The surface this binder covers is built mostly from helices: a broad greasy stretch of aliphatic and aromatic side chains, with a few polar and charged groups along one side. It belongs to a DUF6922 domain-containing protein from Bacteroidota, and the sequence used may be one domain of a longer protein. The binder is a 76-residue minibinder that lays two of its helices, and the loop between them, against that surface. Nothing here was tested at the bench: the structures are computed models, and each effect was called from a structure prediction model's own score for the interface.

Target sequence: MNTPKPHITDLSSHIFWDTDINSLDFESDAKLITHRVLEYGVLSDWQLIKKFYGLPKIKEIAVSLRTLDDVTLAFLCTIFHLQKTDFRCYRLRQSTGNSWTY
Starting binder sequence: SLSKKEMEELGKEYLKIREEILKILKALLKGEAKEKAEILEELIDKFIDIEFQFAKEGKPKFDEEVFKLYYKYLNQ

Modelled complex:
């Protein structure tokens, strides 16, 4: 199914505060765009990436992200029927906090 | 933050949408009501939006039954 390529400006501008939005490409920057939408986007941003990337690609990206907040992680576990241990961000958290100096 | 009345109205809308989603999903999983696939996606997105509003009010409760059936539908 071929979906027309959206313009990057169809996404909320507030999620790209540190990037020249005109330098982004929906295909090559899918990981950055997906991360920003999941963490900071609004409903229309989610609908846009769901339509353009599809849920399988969003799932693949999401499990590879190094960081996700707790609410977003819980949401993604629910909609994709996954466990927290399926996510890189959760596994990285479980490996932190070890300290020999305390 | 939402008033008590606004939270009650949001809760009623949530339950109505949930019932409609489950009806549509069960039909689609039986190979029926194929014309409702587009409206299902709209209802799912609105359902998610309401769940995030509940989470912002300190009441995060993501519905497992809806998303279990939705994931099953997507993978058939």
């Amino acid at each position: 199914m071929n979906t027309p390529k959206p313009h990057i400006t169809d996404l909320s501008s507030h999620i790209f505060w540190d990037t020249d939005i005109n330098s982004l490409d929906f295909e090559s920057d899918a990981k950055l765009i997906t991360h920003r939408v999941l963490e900071y986007g609004v409903l229309s941003d989610w609908q846009l990436i769901k339509k353009f990337y599809g849920l399988p690609k969003i799932k693949e990206i999401a499990v590879s992200l190094r960081t996700l907040d707790d609410v977003t992680l819980a949401f993604l576990c629910t909609i994709f029927h996954l466990q927290k241990t399926d996510f890189r961000c959760y596994r990285l958290r479980q490996s932190t906090g070890n300290s020999w100096t305390y | 933050s939402l008033s008590k009345k606004e939270m009650e109205e949001l809760g009623k809308e949530y339950l109505k949408i949930r019932e409609e989603i489950l009806k549509i999903l069960k039909a689609l999983l039986k190979g029926e009501a194929k014309e409702k696939a587009e409206i299902l996606e709209e209802l799912i997105d609105k359902f998610i939006d309401i769940e995030f509003q509940f989470a912002k009010e300190g009441k995060p409760k993501f519905d497992e039954e809806v998303f279990k059936l939705y994931y099953k539908y997507l993978n058939q």

On the target, the greasy part was formed by Leu43, Leu55, Val71, Ala74, Phe75, Ile79 and Phe80, with Thr78 and His81 at one end. Trp46, Gln47 and Lys50 supplied the polar and charged side. In the starting design, the binder's second helix set Glu41 and Asp45 near target Lys50 in salt bridges, while Ile48 and Phe52 rested on target Phe75. Phe62, in the loop, covered Ala74, Phe75 and Thr78. From the third helix, Phe67, Tyr70 and Tyr71 reached the target as well. Changes were then tried step by step, each on the working design of the moment.

The first step was Phe67→Leu, in the binder's third helix, where the phenylalanine ring lay against target Thr78 and Ile79. The change was predicted to bind worse, and the starting design remained the working design. The model could not place the variant reliably, so its new contacts cannot be read. Leucine is greasy too, but it lacks the flat ring, and the likely cost was lost aromatic surface.

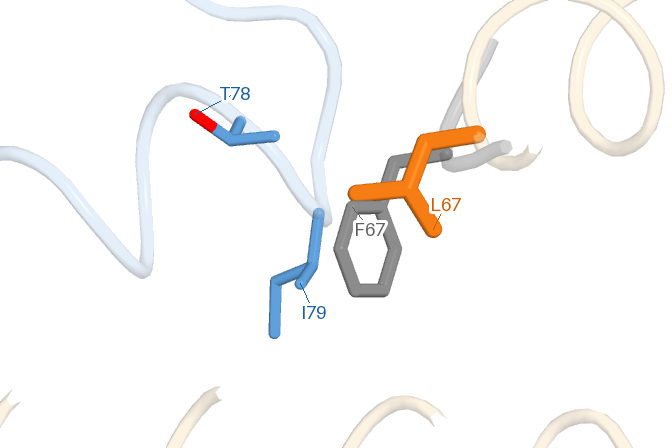
Phe67→Leu on the binder beside target Thr78 and Ile79, with the old side chain in gray, the new one in orange and the target's residues in blue. Here and below, any dashes link polar atoms that lie close in one sampled model; the text counts only contacts that most of the models share.

The second step, Tyr70→Phe, removed a single hydroxyl group from the third helix. Tyr70 had made a hydrogen bond to target Lys50 and had rested against target Leu55. Without the hydroxyl, the design came out behind in the prediction, and the working design was kept. No trustworthy placement was available for the variant, but phenylalanine cannot make a side-chain hydrogen bond, which probably accounts for at least part of the loss.

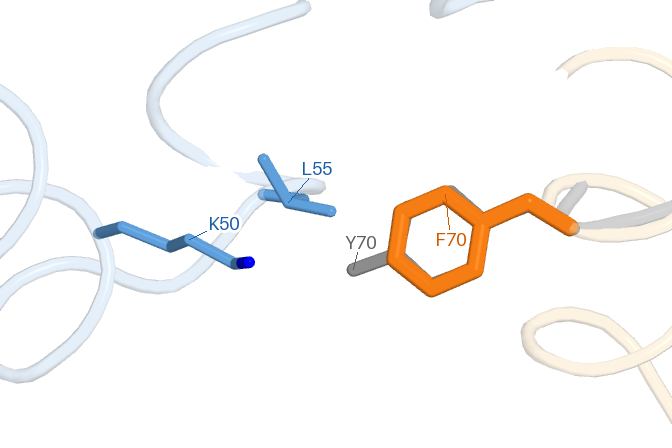
Tyr70→Phe, with the variant laid onto the earlier design's pose, beside target Lys50 and Leu55.

The third step took the same tyrosine, with the same contacts to target Lys50 and Leu55, and made it Tyr70→Leu. This took away the ring along with the hydroxyl. Predicted affinity was lower, so the working design again stood unchanged. The variant's pose was too uncertain to interpret. As with phenylalanine, the hydrogen bond to the lysine could no longer form, a plausible shared cause.

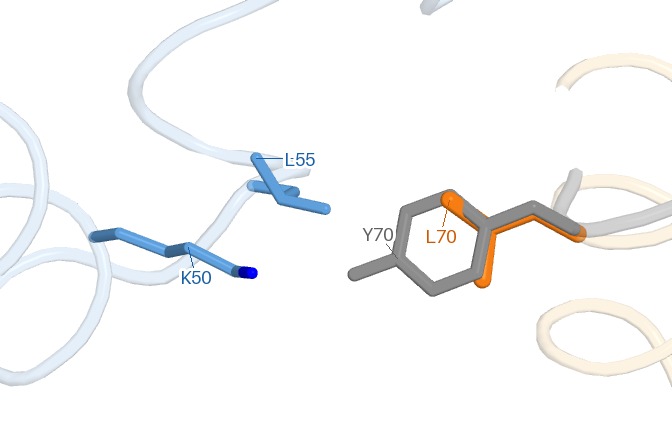
Tyr70→Leu, with the variant laid onto the earlier design's pose, beside target Lys50 and Leu55.

The fourth step paired Phe52→Asn + Ala55→Glu, both in the second helix. Phe52 had covered target Val71 and Phe75, and Ala55 had made only slight contact with Val71. Together the changes were computed to be unfavorable, and neither was carried forward. The model gave no dependable position for either new side chain. Both put polar groups where the target is greasy, a likely reason for the loss, though the pair cannot show which mattered more.

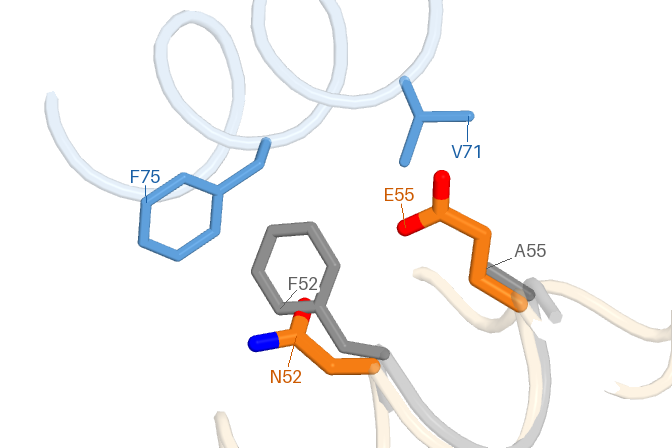
Phe52→Asn + Ala55→Glu, with the variant laid onto the earlier design's pose, beside target Val71 and Phe75.

The fifth step was Asp63→Pro + Lys68→Ser. Asp63 sat in the loop just before the third helix and only grazed target Thr78; Lys68, in that helix, had no lasting contact with the target. The pair was predicted to boost binding by a large margin, and both changes entered the working design. The binder shifted on the target. Pro63 itself made no steady contact, and Ser68 brushed His81. Elsewhere, the backbone of Asp45 gained a hydrogen bond to Lys50, Ile48 reached Ile79, and Asp49 formed a hydrogen bond to Trp46. In exchange, Glu41 lost its salt bridge with Lys50, and Asp45 lost its contacts with Trp46 and Gln47 while keeping its own salt bridge. The new side chains touched little, so direct contact does not explain the gain. Proline's rigidity may have helped to set the loop, but the two changes were never separated.

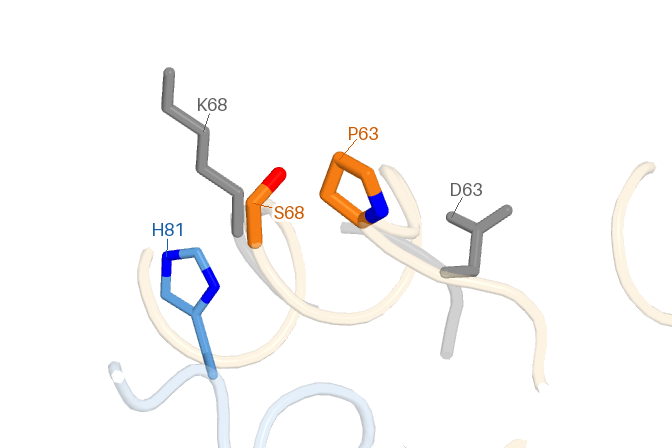
Asp63→Pro + Lys68→Ser, with the old binder laid onto the new pose, beside target His81.

The sixth step was Asp45→Thr + Gln53→Met, in the second helix. Asp45 now held target Lys50 twice, by a salt bridge and by a hydrogen bond from its backbone, while Gln53 lay against target Leu43. The double change was predicted to bind far worse, and the working design stayed as it was. The contacts of the new residues could not be resolved. Threonine has no charge to offer a lysine, which may explain some of the drop, but the part played by Gln53→Met is unknown.

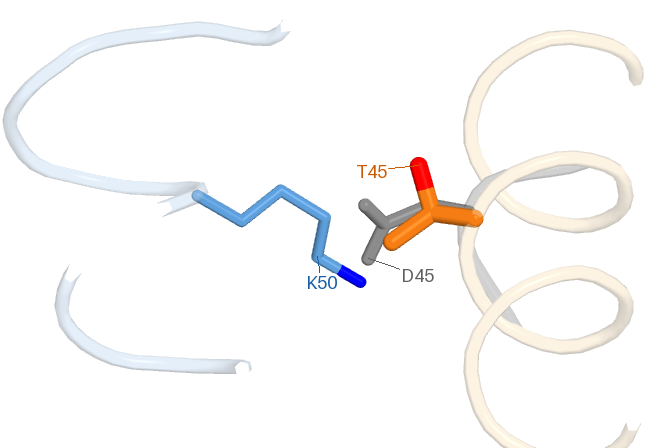
Asp45→Thr, with the variant laid onto the earlier design's pose, beside target Lys50.

The seventh step, Lys61→Glu, reversed a charge in the loop, at a residue that just reached target Thr78. In the prediction it was neutral, and the working design did not change. Glu61 made the same faint contact as the lysine. With so little touching, and with threonine uncharged, the sign of the charge probably had little to act on.

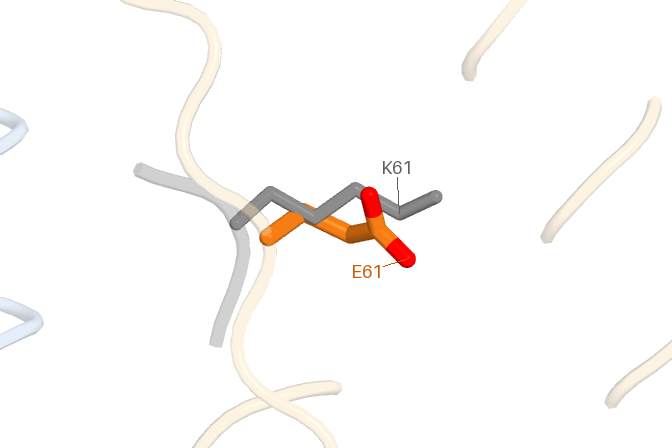
Lys61→Glu in the binder's loop, with no target residue close enough to be drawn.

The eighth step was Ala55→Leu, in the second helix, where the small alanine of the working design lay against target Phe75. The larger side chain came out ahead in the prediction by a clear margin, and Leu55 joined the working design. It covered Val71 as well as Phe75. Phe62 also came to rest on Phe75, and Glu64 gained a hydrogen bond to Thr78. Because this change was made alone, the gain belongs to it, and the simplest reading is that a bigger greasy side chain covered more of a greasy patch.

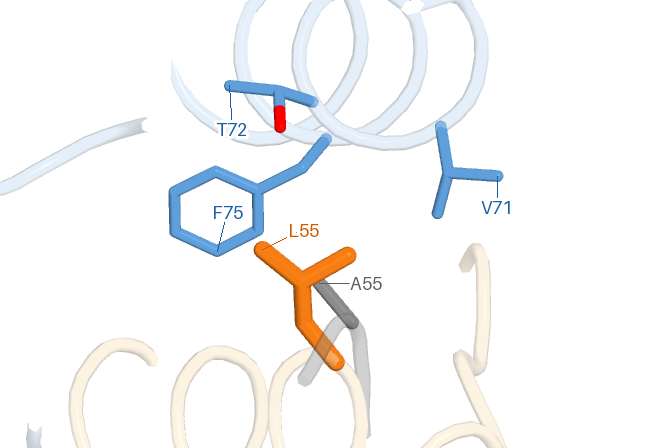
Ala55→Leu beside target Val71, Thr72 and Phe75.

The ninth step was Asp49→Leu + Glu64→Gln. In the second helix, Asp49 lay against target Leu43 and Gln47, made hydrogen bonds to Trp46 and Gln47, and formed a salt bridge with Lys50. Glu64, at the start of the third helix, had its hydrogen bond to Thr78. The pair was predicted to diminish binding, so the working design kept both acids. Leu49 still covered Leu43 and Gln47 but had lost every polar link, Gln64 only skimmed Thr78, and the backbone of Asp45 let go of Lys50. An uncharged leucine cannot replace an acid beside a lysine, a probable part of the cost, although Glu64→Gln may have contributed.

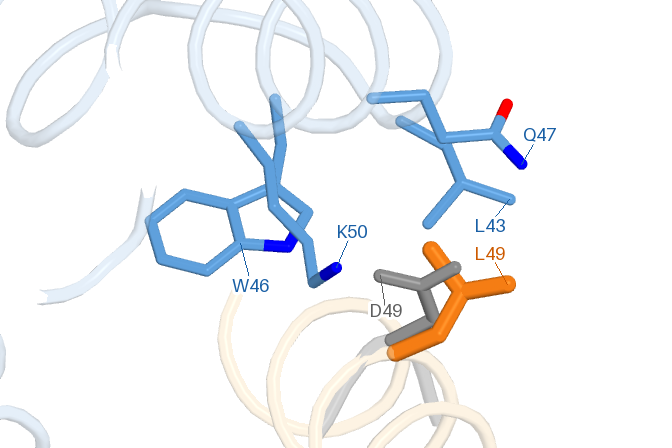
Asp49→Leu beside target Leu43, Trp46, Gln47 and Lys50.

The tenth step combined Pro63→Asn + Phe67→Arg. Pro63 by now rested on target Thr78, and Phe67 covered Thr78 and Ile79. The result was computed to be strongly unfavorable, and the working design was retained. The binder shifted, Asn63 lost steady contact with the target, and Glu64 lost its hydrogen bond to Thr78. Arg67, however, still lay along Thr78 and Ile79, so contact alone was not enough there. A charged side chain is a poor match for isoleucine, which may be part of the reason.

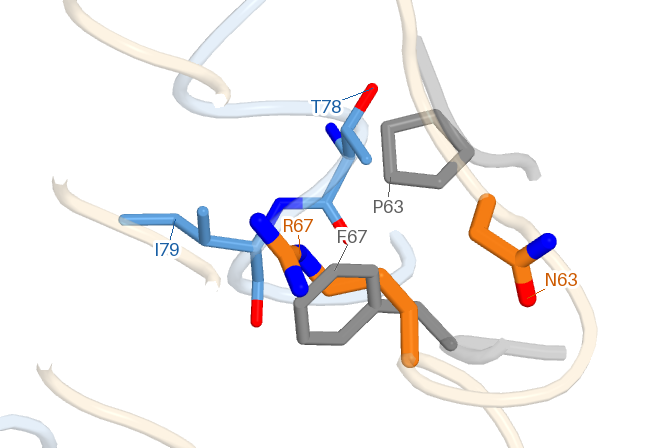
Pro63→Asn + Phe67→Arg beside target Thr78 and Ile79.

The eleventh step was Lys56→Gly, near the end of the second helix. The side chain of Lys56 had made hydrogen bonds to the target's backbone at Leu38 and Glu39. Predicted affinity was much lower, and Lys56 stayed in the working design. The variant had no pose firm enough to describe. Glycine has no side chain with which to make those hydrogen bonds, and since nothing else was altered, the loss traces to this position.

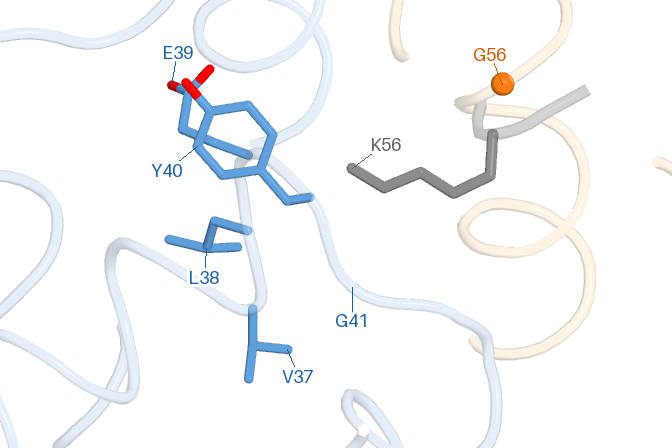
Lys56→Gly, with the variant laid onto the earlier design's pose, beside target Val37, Leu38, Glu39, Tyr40 and Gly41.

The twelfth step returned to the loop and third helix with Pro63→Arg + Phe67→Val. The old residues were the same proline on target Thr78 and the same phenylalanine on Thr78 and Ile79. This version came out far behind in the prediction, leaving the working design in place. Its interface was too poorly defined to read. Valine is greasy but much smaller than phenylalanine, so lost coverage is a fair guess, with the effect of Arg63 mixed in.

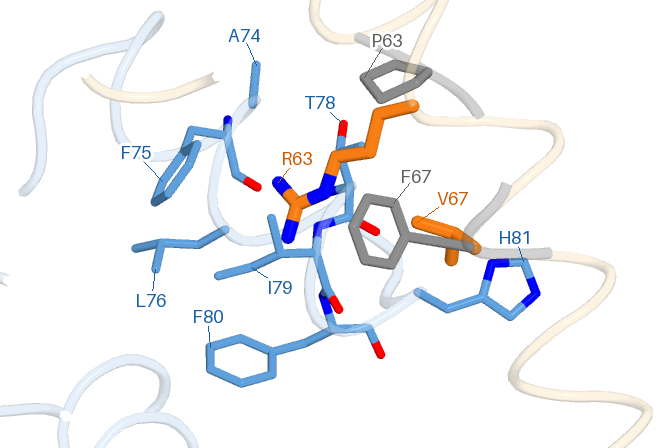
Pro63→Arg + Phe67→Val, with the variant laid onto the earlier design's pose, beside target Thr78, Ile79 and their neighbors.

The thirteenth step was Asp49→Asn + Gln53→Thr. Asp49 still had its hydrogen bonds to target Trp46 and Gln47 and its salt bridge with Lys50, and Gln53 lay against Leu43. The two changes together were predicted to bind much worse, and were not kept. The model settled on no clear arrangement. Asparagine is close to aspartate in size but carries no charge, so losing the salt bridge is a likely factor; the shorter threonine may have added to it.

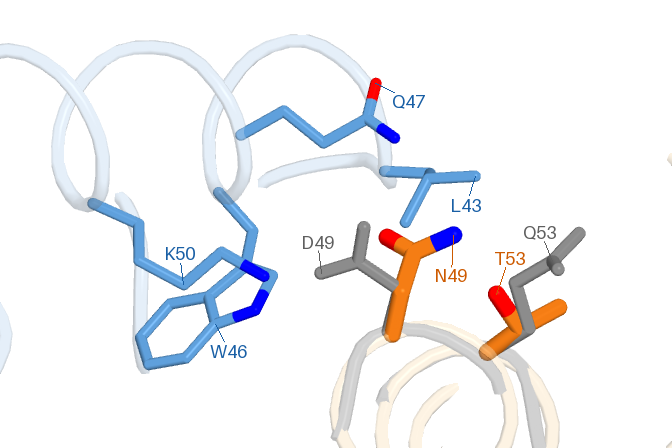
Asp49→Asn + Gln53→Thr, with the variant laid onto the earlier design's pose, beside target Leu43, Trp46, Gln47 and Lys50.

The fourteenth step was Lys56→Glu + Pro63→Val. Lys56 had its hydrogen bonds to the backbone of target Leu38 and Glu39, and Pro63 touched Thr78. Binding was predicted to be greatly diminished, so the lysine and the proline both remained. No contacts could be assigned with confidence. A negative side chain would sit badly near target Glu39, a reasonable explanation for part of the loss, but the share due to Val63 is unknown.

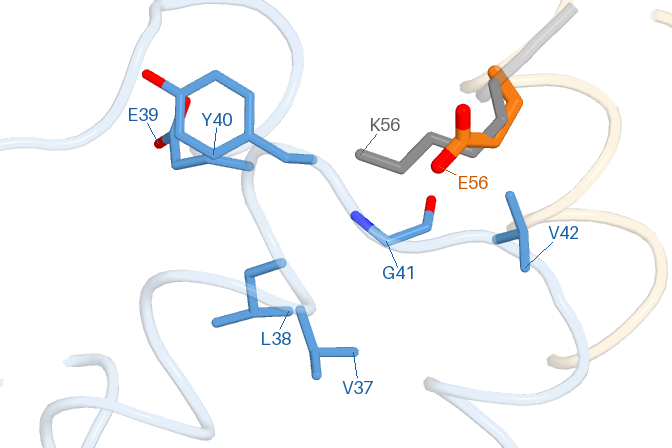
Lys56→Glu, with the variant laid onto the earlier design's pose, beside target Leu38, Glu39 and their neighbors.

The fifteenth step, Ile48→Met, exchanged one greasy side chain for another in the second helix, where Ile48 lay against target Trp46 and Ile79. The prediction hardly moved, and the working design kept its isoleucine. Met48 held on to Ile79 and traded Trp46 for Leu55, while Glu64 lost its hydrogen bond to Thr78. Both side chains are greasy and of similar bulk, which probably explains the even result.

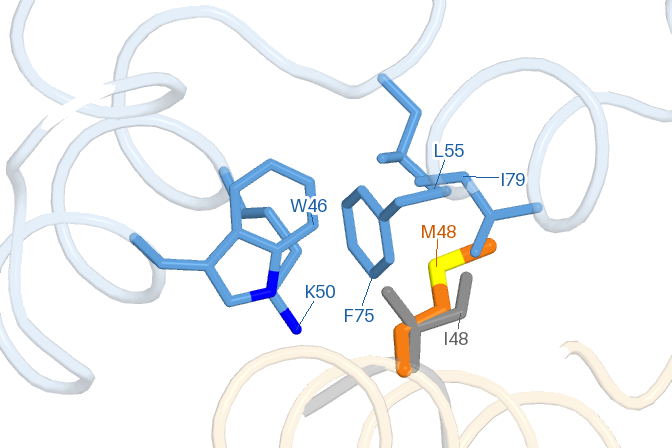
Ile48→Met beside target Trp46, Lys50, Leu55, Phe75 and Ile79.

The sixteenth step was Asp49→His + Phe52→Val. Asp49 had its polar links to target Trp46, Gln47 and Lys50. Phe52 had become the most widely connected greasy residue of the binder, touching Gly41, Val42, Leu43, Trp46 and Phe75. The double change was computed to be very unfavorable, and the working design was left alone. Neither new residue could be located reliably. The pair gave up both an acid facing a lysine and a large ring in a greasy pocket, and either loss could have been enough.

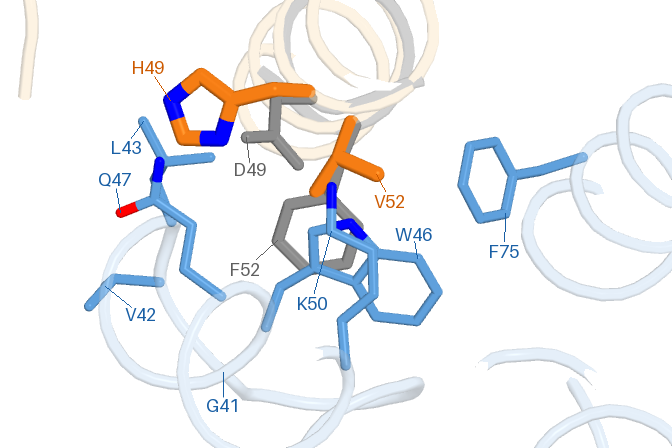
Asp49→His + Phe52→Val, with the variant laid onto the earlier design's pose, beside target Leu43, Trp46, Lys50, Phe75 and their neighbors.

The seventeenth step was Phe52→Leu + Phe67→Asn. Phe52 had the same five target neighbors, and Phe67 lay on Thr78 and Ile79. Predicted affinity fell sharply, and both phenylalanines stayed. The variant's contacts were again unreadable. Each change removed an aromatic ring from a greasy contact, which fits the drop, though the two effects cannot be told apart.

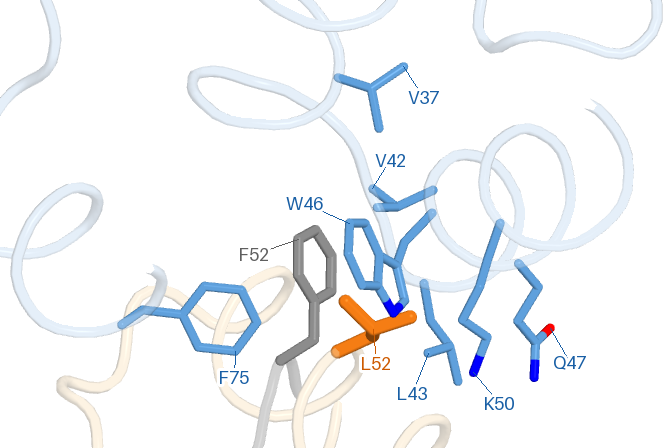
Phe52→Leu, with the variant laid onto the earlier design's pose, beside target Leu43, Trp46, Phe75 and their neighbors.

The eighteenth step was Tyr71→Leu, in the third helix. The side chain of Tyr71 had made a hydrogen bond to the backbone of target Ile79, and its ring had covered Phe80 and His81. The change was predicted to make almost no difference, and the tyrosine was kept. Leu71 touched only His81, but Glu64 now lay against Thr78 and Ser68 against His81. Those new contacts may have made up for the lost ones.

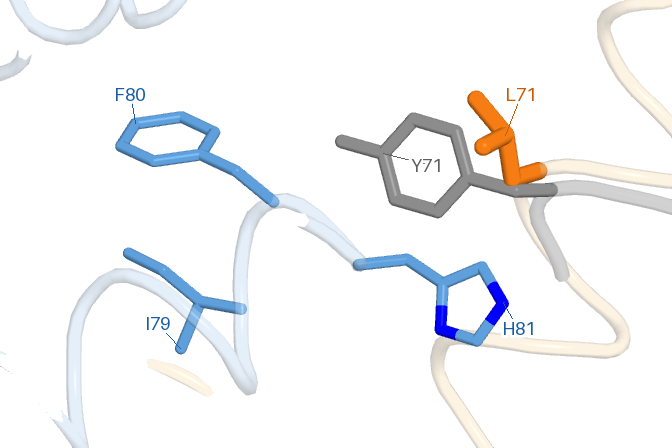
Tyr71→Leu beside target Ile79, Phe80 and His81.

The nineteenth step was Glu51→Arg + Phe62→Met. Glu51, in the second helix, lay against target Phe75, and Phe62, in the loop, covered Ala74 and Phe75. The pair was predicted to bind far worse, and the working design stood. The model offered no stable view of the new contacts. Methionine is greasy but not aromatic, so the lost ring may have mattered; the effect of Glu51→Arg cannot be separated from it.

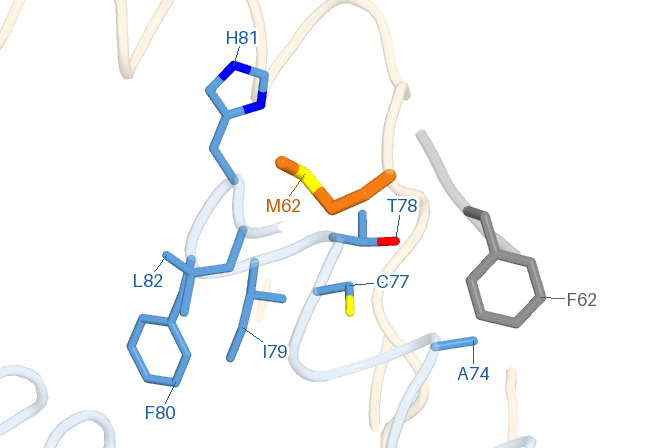
Phe62→Met, with the variant laid onto the earlier design's pose, beside target Ala74, Thr78, Ile79 and their neighbors.

The best design of the run was therefore the start plus three changes: Asp63→Pro, Lys68→Ser and Ala55→Leu. It was predicted to bind far better than the starting design, with a confidently modelled interface.

Final binder sequence: SLSKKEMEELGKEYLKIREEILKILKALLKGEAKEKAEILEELIDKFIDIEFQFLKEGKPKFPEEVFSLYYKYLNQ

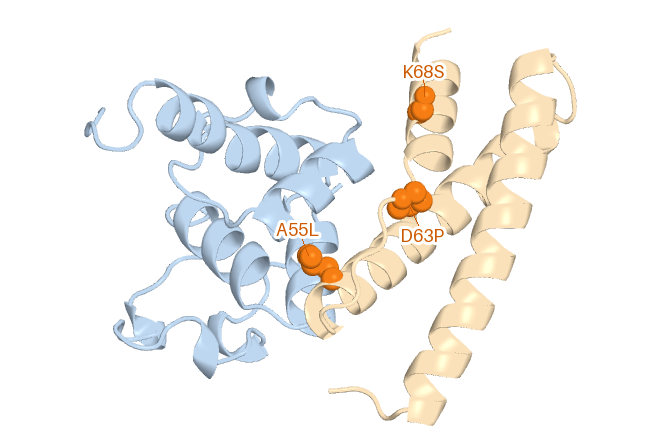
The whole final complex, with the target in pale blue, the binder in pale orange, and the side chains that differ from the start as orange spheres.

For this target, the predictions favor a binder that fills the greasy surface with large side chains and keeps its charges for a few defined places. Phe52 and Phe67 carried much of the greasy contact, and every replacement tried at either was unfavorable. Phe67→Leu showed this alone; at Phe52, smaller or polar residues failed only in company with other changes. Phe62 probably wants an aromatic ring too, on weaker evidence. Position 55 favored leucine over alanine, and Ile48 could become methionine at no predicted cost.

Near target Lys50, the predictions favor acids at Asp45 and Asp49. Leucine, asparagine and histidine all did worse at 49, and threonine did worse at 45, though always alongside a second change. Lys56 has firmer support: glycine alone was very costly there, consistent with a need for its side chain to reach the backbone of Leu38 and Glu39. Tyr70 was best left as tyrosine in the starting pose, although it was not among the listed contacts of the final interface.

Proline at 63 arrived with a large gain, and asparagine, arginine and valine there accompanied large losses, but a partner change was present every time. Lys61 and Tyr71 tolerated the one replacement tried at each. The things to avoid are polar or shrunken side chains against the greasy patch, loss of the acids facing Lys50, and loss of the lysine at 56.